# Editing a minibinder against signal peptidase I

The target is signal peptidase I from Nitrososphaerota.

Target sequence: MDEGIIERINMIYNRILQPIYYISAKRFTIIGHSMEPVIKEGEQIFISNMYYKLNKVKRNDIIGLHNNQKIEIKRIIGMPEDRLSINQSSIMLNGNEIINASNNQQELKNKEIIIKNEEFFVMGDNYSKSIDSRNYGSIKKNQIIGKVLDK

Starting binder: SLLKEKADKLADAMSEVAQQHGERAFDYFMKMVDEADLPPELKKKFKDLLKKMKKAAKESGFDPEVIKKLFNSKEFKELLIEVLKKLVGL

Computed backbone of the complex, before any changes:
Amino acid sequence: MDEGIIERINMIYNRILQPIYYISAKRFTIIGHSMEPVIKEGEQIFISNMYYKLNKVKRNDIIGLHNNQKIEIKRIIGMPEDRLSINQSSIMLNGNEIINASNNQQELKNKEIIIKNEEFFVMGDNYSKSIDSRNYGSIKKNQIIGKVLDK
Amino acid sequence: SLLKEKADKLADAMSEVAQQHGERAFDYFMKMVDEADLPPELKKKFKDLLKKMKKAAKESGFDPEVIKKLFNSKEFKELLIEVLKKLVGL
């Protein structure tokens, strides 16, 4: 099959599915500041459970997840087989810094985590105000409610 | 084939929406068909099948297993493939 035809099939398919994802999605009103500035407190979002039945979880997806009897909104930072190196407020992903370390922090043991199969490392976009995988570790795939649409 | 794979996934998505929203989902799907860039005879064919499926689902009390079977039928999936072909320009 021609690559141009393949791309057109995918484009049409995705266009048809987009409203269907919304119809099947659940609406949530955001409490808290952990995903600012991308998602602000009081903003209404849609979480599609159907999306991950049809698509793989991808790096940088914003997801809803169950944790500690709460629904949390976080970004996928670490994928299975990723290597994370964590120091106080410093995170290296596969050797690339994604958060700057503070030289003024107390000495803590470096943590190196290889993300297990079916597990993910999640963070809020508002690093200073988010309680996330830096605190509670990786999450399991079955904790993921769905993908936050249009973010 | 890619079209069959996409039709199967689309059918699954439509089935889940119909399980969640019952009769309104079928009405919404028929509206989507009306608005699609399709030949009138294909629109009629698709809407007629959706009406038949809606009636069957309603008679079952919108039983989720009945709805799943309706959207997994060979007749429906073959129609989805035909529709996708037309939308792509095949």
């Amino acid at each position: 099959m021609d690559e141009g035809i393949i791309e057109r099939i995918n484009m049409i398919y995705n266009r048809i599915l987009q409203p269907i994802y919304y119809i099947s999605a659940k609406r949530f009103t955001i409490i808290g500041h952990s995903m600012e500035p991308v998602i602000k407190e009081g903003e209404q979002i849609f979480i599609s459970n159907m999306y991950y039945k049809l698509n793989k979880v991808k790096r940088n997806d914003i997801i809803g997840l169950h944790n500690n009897q709460k629904i949390e909104i976080k970004r996928i930072i670490g994928m299975p087989e990723d290597r994370l190196s964590i120091n106080q407020s410093s995170i290296m992903l596969n050797g690339n810094e994604i958060i700057n370390a503070s030289n003024n922090q107390q000495e803590l043991k470096n943590k190196e985590i290889i993300i297990k199969n079916e597990e993910f490392f999640v963070m809020g976009d508002n690093y200073s105000k988010s309680i996330d995988s830096r605190n509670y570790g990786s999450i399991k795939k079955n904790q993921i409610i769905g993908k936050v649409l249009d973010k | 084939s890619l079209l069959k794979e996409k039709a199967d996934k689309l059918a699954d998505a439509m089935s889940e929406v119909a399980q969640q929203h019952g009769e309104r989902a079928f009405d919404y799907f028929m509206k989507m068909v009306d608005e699609a860039d399709l030949p009138p005879e294909l629109k009629k064919k698709f809407k007629d099948l959706l009406k038949k499926m809606k009636k069957a689902a309603k008679e079952s009390g919108f039983d989720p297993e009945v709805i799943k079977k309706l959207f997994n039928s060979k007749e429906f999936k073959e129609l989805l493939i035909e529709v996708l072909k037309k939308l792509v320009g095949l």

All structures here are computed, so every effect on binding is a prediction rather than a measurement.

## Trial 1: K6Q + L10I + V88W

In the binder's first helix, Lys6 hydrogen-bonds to target Asn10 and lies against Tyr13, while Leu10 touches target Ile16 and Leu17. Val88, in the fifth helix, meets target Arg8, Ile9 and Ile12. K6Q + L10I + V88W is evaluated against the parent sequence, the best design so far, and the predicted effect is strongly unfavorable. No reliable complex emerges. Tryptophan may be too bulky, but the edits cannot be separated.

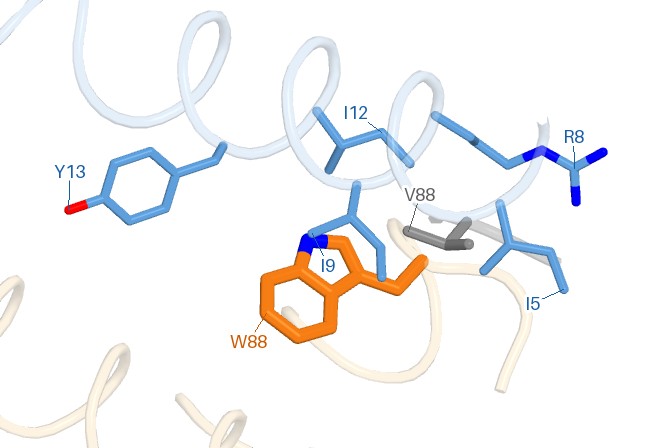
V88W near target Arg8, Ile9 and Ile12, with the old side chain gray, the new one orange and target residues blue. Only one of the repeated predictions is pictured each time, with dashes for its possible hydrogen bonds; the text counts only contacts that most of the models share.

## Trial 2: L3F + K6A + K9R

Binder Leu3 rests on target Ile9, and binder Lys6 and Lys9 both lie against target Tyr13. The L3F + K6A + K9R variant is predicted to bind far less tightly than the parent sequence. Its placement is uncertain. Alanine cannot form Lys6's side-chain hydrogen bond, one possible cause.

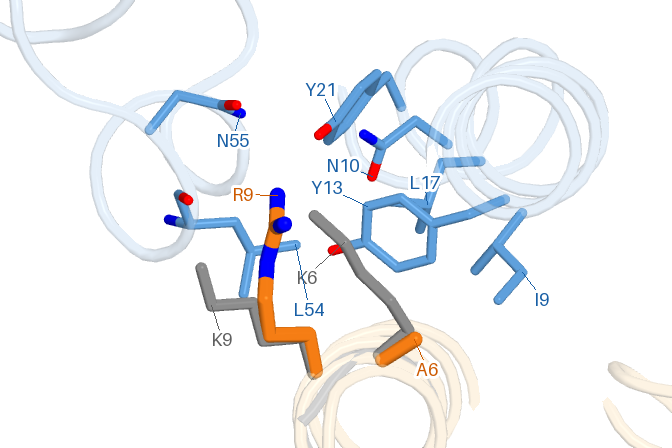
K6A and K9R, laid onto the parent's pose, near target Asn10 and Tyr13.

## Trial 3: L3I + K9R + V17A

Binder Leu3 and Lys9 change again, along with Val17, which touches target Ile23. Following L3I + K9R + V17A, the modeled complex shows impaired binding. Ile3 keeps target Ile9, and Arg9 adds a hydrogen bond to target Asn55. However, Ala17 meets target Met50 instead of Ile23, and binder His21 loses its hydrogen bond to Ile23's backbone. The losses may outweigh the gain.

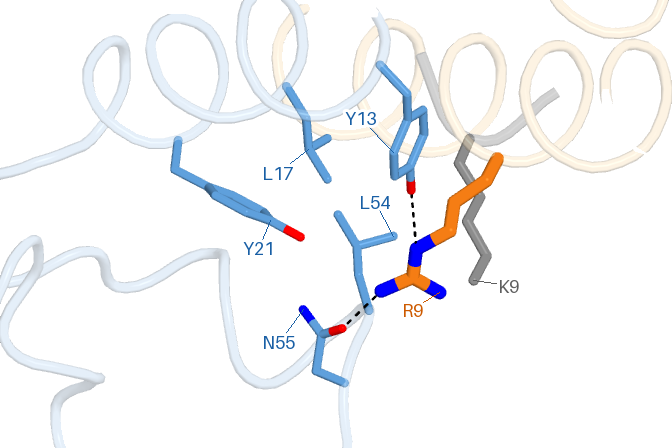
K9R near target Tyr13 and Asn55.

## Trial 4: E16F

Binder Glu16, in the first helix, touches target Met50 and forms a salt bridge with Lys53. Predicted binding with E16F holds about level, and the parent sequence stays. Phenylalanine contacts target Ser24, Asn49, Met50 and Lys53, so broader packing may offset the lost charge pair.

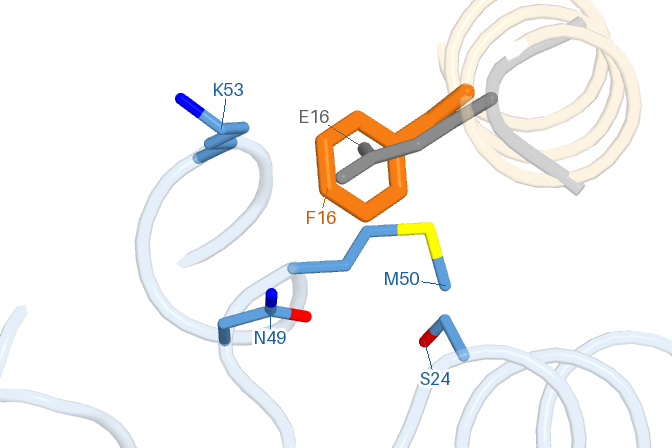
E16F near target Ser24, Asn49, Met50 and Lys53.

## Trial 5: V88L

Binder Val88 nestles against target Arg8, Ile9 and Ile12, its backbone hydrogen-bonding to Arg8. If edited by V88L, the binder is expected to bind much less strongly. No dependable pose is found. Leucine is also hydrophobic but reaches farther, which suggests that space here is tight.

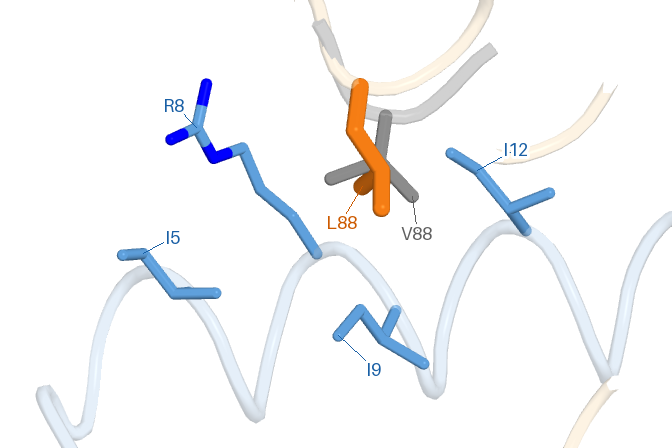
V88L near target Arg8, Ile9 and Ile12.

## Trial 6: L2E

Leu2, at the start of the binder's first helix, covers target Ile6 and Ile9. The binder with L2E underperforms the parent sequence in the prediction. Glu2 retains only Ile9, and binder Leu10 leaves target Leu17. A carboxylate is probably a poor partner for these nonpolar side chains.

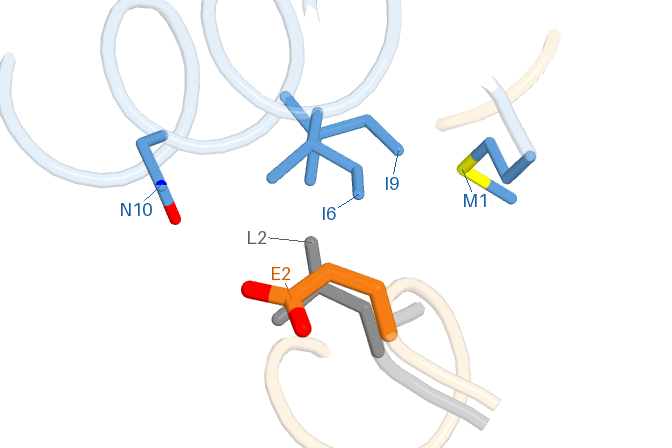
L2E near target Ile6 and Ile9.

## Trial 7: K6I

Binder Lys6 offers its amino group to target Asn10 while lying along Tyr13. K6I is evaluated alone, and the computed verdict is strongly unfavorable. The binder has no well-defined position. Isoleucine likely lacks both the reach and the hydrogen-bond donor that suit this spot.

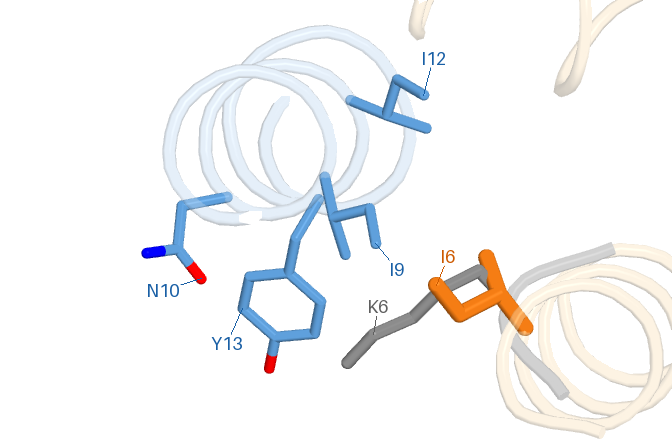
K6I near target Asn10 and Tyr13.

## Trial 8: L87I

Binder Leu87, in the fifth helix, leans on target Ile12. The L87I variant is predicted to bind far less tightly than the parent sequence, with no trustworthy pose. Isoleucine has the same volume but branches nearer the backbone, so shape or helix preference may be responsible.

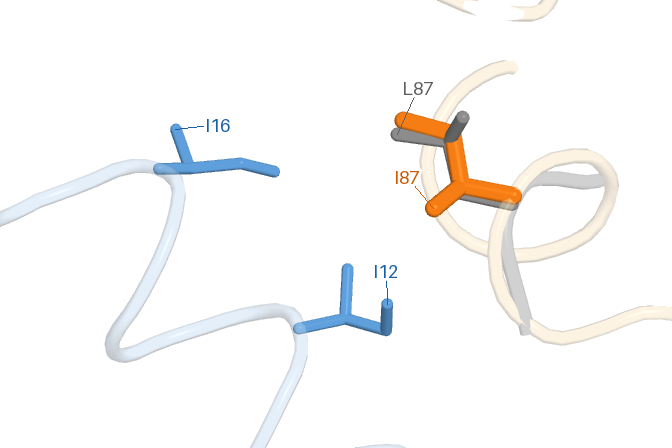
L87I near target Ile12 and Ile16.

## Trial 9: L3A + M32K + L90V

Binder Leu3 touches target Ile9, Met32 in the second helix touches target Ile20, and terminal Leu90 touches target Ile5. Following L3A + M32K + L90V, predicted binding is severely impaired. The complex cannot be modeled with confidence. Each edit shrinks or charges a hydrophobic partner of an isoleucine, so any could contribute.

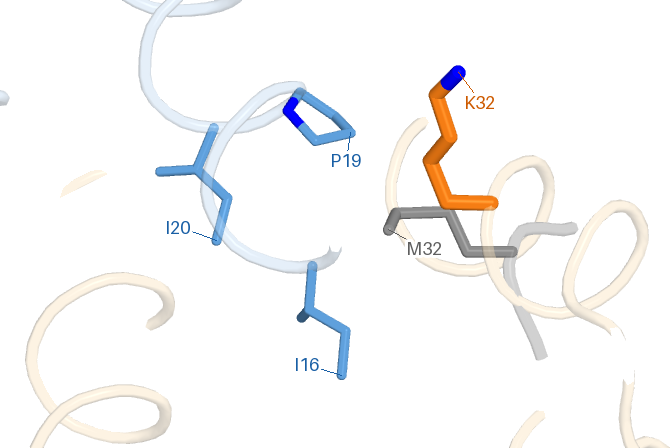
M32K near target Pro19 and Ile20.

## Trial 10: E16D

Binder Glu16 reaches target Met50 and pairs with Lys53. Predicted binding with E16D worsens sharply. The shorter aspartate only grazes both, the binder shifts, and its Leu90 leaves target Ile5. Since phenylalanine is tolerated, reach appears to matter more than charge.

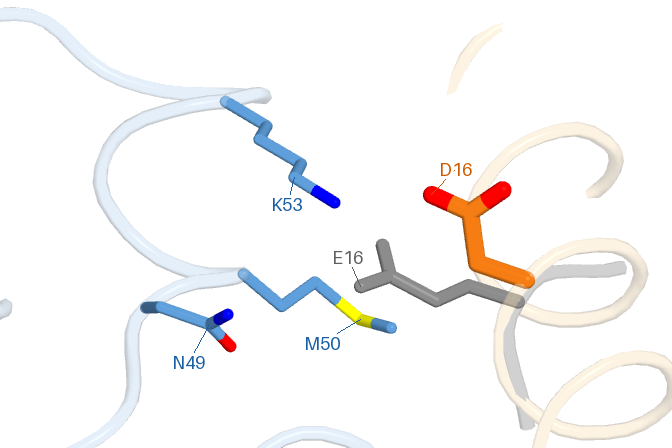
E16D near target Met50 and Lys53.

## Trial 11: V88A

Binder Val88 sits against target Arg8, Ile9 and Ile12. If edited by V88A, the binder is expected to bind more strongly, and this variant becomes the parent sequence. Ala88 gives up Ile12 but keeps the backbone hydrogen bond to Arg8, while binder Leu90 gains target Ile9. A small side chain probably lets the helix settle closer, consistent with the leucine and tryptophan results.

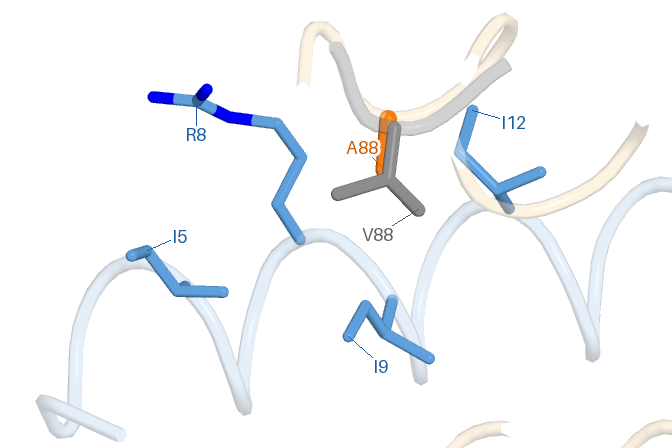
V88A near target Arg8, Ile9 and Ile12.

## Trial 12: A13L

Binder Ala13, midway along the first helix, touches target Met50. The binder with A13L is predicted to underperform the parent sequence. Leu13 reaches target Ile20, Tyr21, Met50 and Leu54, but binder Leu10 loses target Leu17, and binder His21 loses its hydrogen bond to target Ile23. The added bulk may displace its neighbors.

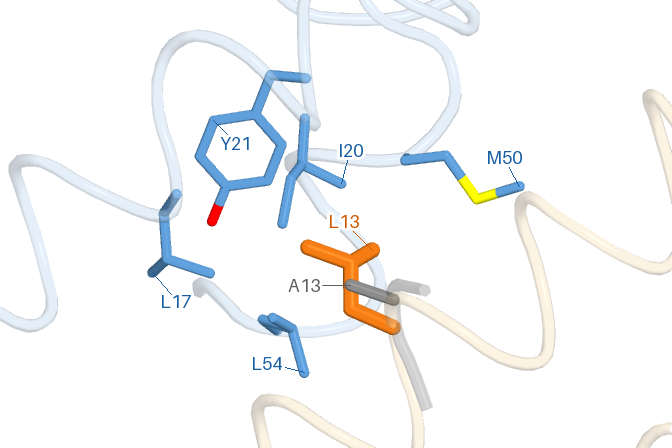
A13L near target Ile20, Tyr21, Met50 and Leu54.

## Trial 13: L10I + A13L + V83A

Binder Leu10 touches target Ile16 and Leu17, binder Ala13 touches target Met50, and Val83 in the binder's fifth helix has no persistent target contact. L10I + A13L + V83A is evaluated, and the prediction is favorable, making this the new parent sequence.

Leu13 makes the same contacts as before, Ile10 lies against target Tyr13 and Ile16, and binder Gln20 gains a hydrogen bond to target Asn49. Ala83 stays off the interface. Because A13L alone is unfavorable, one or both companions must matter. Ile10 may accommodate Leu13 one turn away, but no variant isolates this.

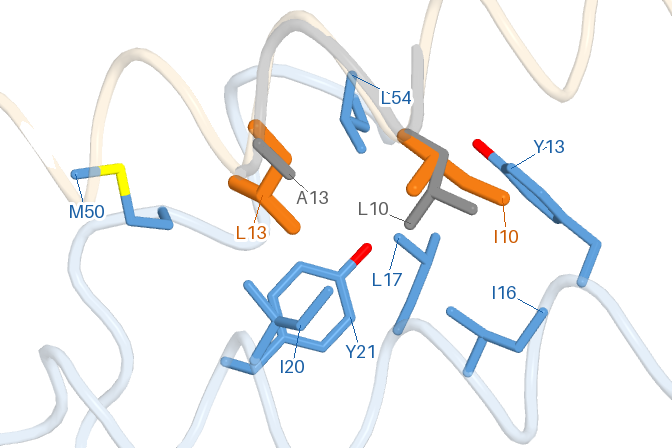
A13L and L10I near target Tyr13, Ile16, Ile20, Tyr21, Met50 and Leu54.

## Trial 14: L2I + I10Q + L90H

Binder Leu2 covers target Met1, Ile6 and Ile9; binder Ile10 meets target Tyr13 and Ile16; and binder Leu90 meets target Ile5 and Ile9. The L2I + I10Q + L90H variant is predicted to bind far less tightly than the parent sequence. No convincing pose results, perhaps because glutamine and histidine bring polar groups onto hydrophobic surface.

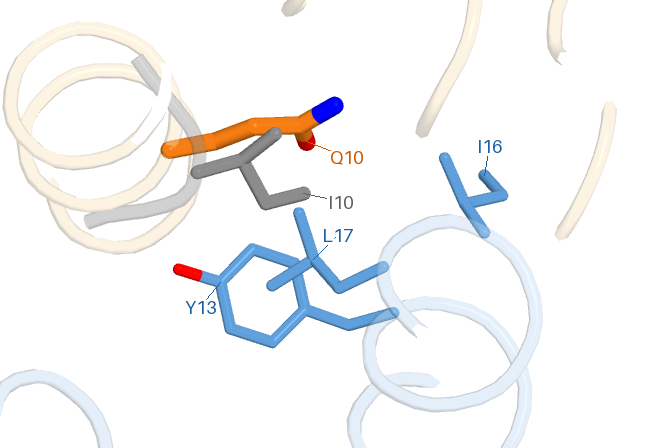
I10Q near target Tyr13, Ile16 and Leu17.

## Trial 15: M14H + H21E + L87D

Binder Met14 just brushes target Ile20, binder His21 touches target Ser24, and binder Leu87 rests on target Ile12 and Ile16. Following M14H + H21E + L87D, computed binding is severely impaired, and the pose is unresolved. Burying aspartate against isoleucines is a plausible cause, though the other edits may contribute.

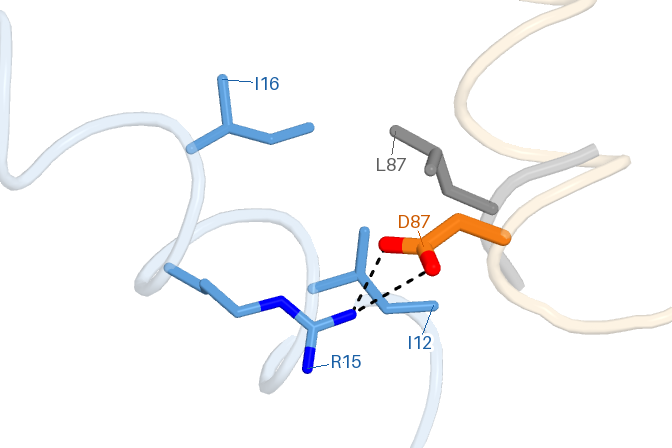
L87D near target Ile12, Arg15 and Ile16.

## Trial 16: K6R + M32F + A88L

Binder Lys6 engages target Asn10 and Tyr13, binder Met32 lies on target Pro19 and Ile20, and binder Ala88 abuts target Arg8. Predicted binding with K6R + M32F + A88L worsens greatly, leaving no credible pose. Leucine at 88 is already unfavorable alone, so this says little about the other edits.

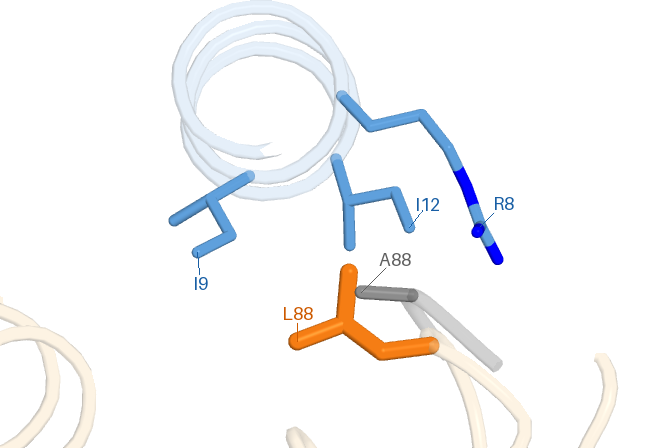
A88L near target Arg8, Ile9 and Ile12.

## Trial 17: H21V

Binder His21, in the first helix, touches target Ser24, having lost its hydrogen bond to Ile23 in Trial 13. If edited by H21V, the binder is expected to bind more strongly, and the edit is kept. Val21 contacts both residues, binder Val17 gains target Ser24, and binder Gln20 hydrogen-bonds to that serine's backbone. A compact nonpolar group probably fits better than a histidine without its partner.

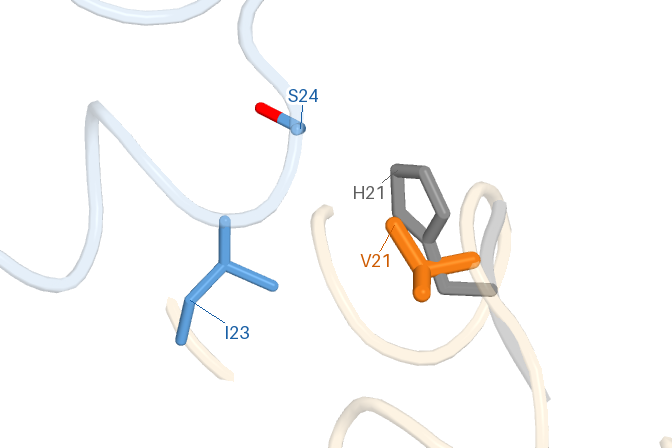
H21V near target Ile23 and Ser24.

## The resulting design

The best design carries L10I + A13L + H21V + V83A + V88A. It has a confidently modeled interface and is predicted to bind far better than the starting binder.

Final sequence: SLLKEKADKIADLMSEVAQQVGERAFDYFMKMVDEADLPPELKKKFKDLLKKMKKAAKESGFDPEVIKKLFNSKEFKELLIEALKKLAGL

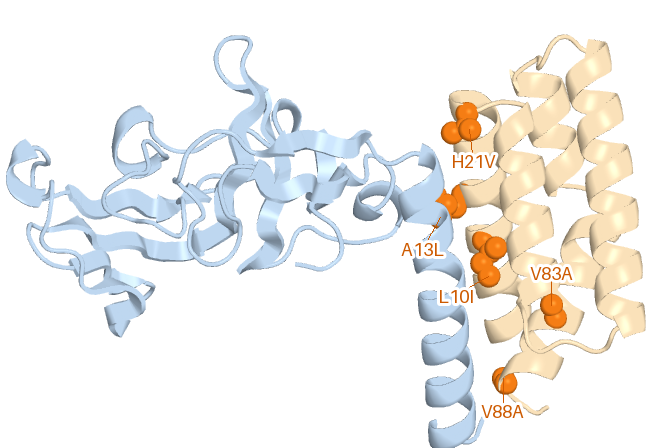
The final complex, with the target pale blue, the binder pale orange and side chains that differ from the start as orange spheres.

## What the target wants

The predictions favor hydrophobic cover along the target's helical stretch from Ile5 to Ile23. Binder Leu2, Leu3, Leu87 and Leu90 cover its early isoleucines, while binder Tyr28, Phe29 and Met32 meet target Pro19, Ile20 and Ile23. Between them, binder Ile10 and Leu13 are favored as a set with Ala83, and compact valines at 17 and 21 suit target Ile23 and Ser24.

Binder position 88 favors a small side chain, with its backbone bonded to target Arg8. Position 6 favors lysine, which reaches target Asn10, and binder Gln20 bonds to target Ser24 and Asn49. Position 16 needs the length to reach target Met50, though its salt bridge appears dispensable.

The predictions discourage bulk at binder position 88, aspartate at 16, isoleucine at 6 or 87, and charged or polar groups facing the target's isoleucines.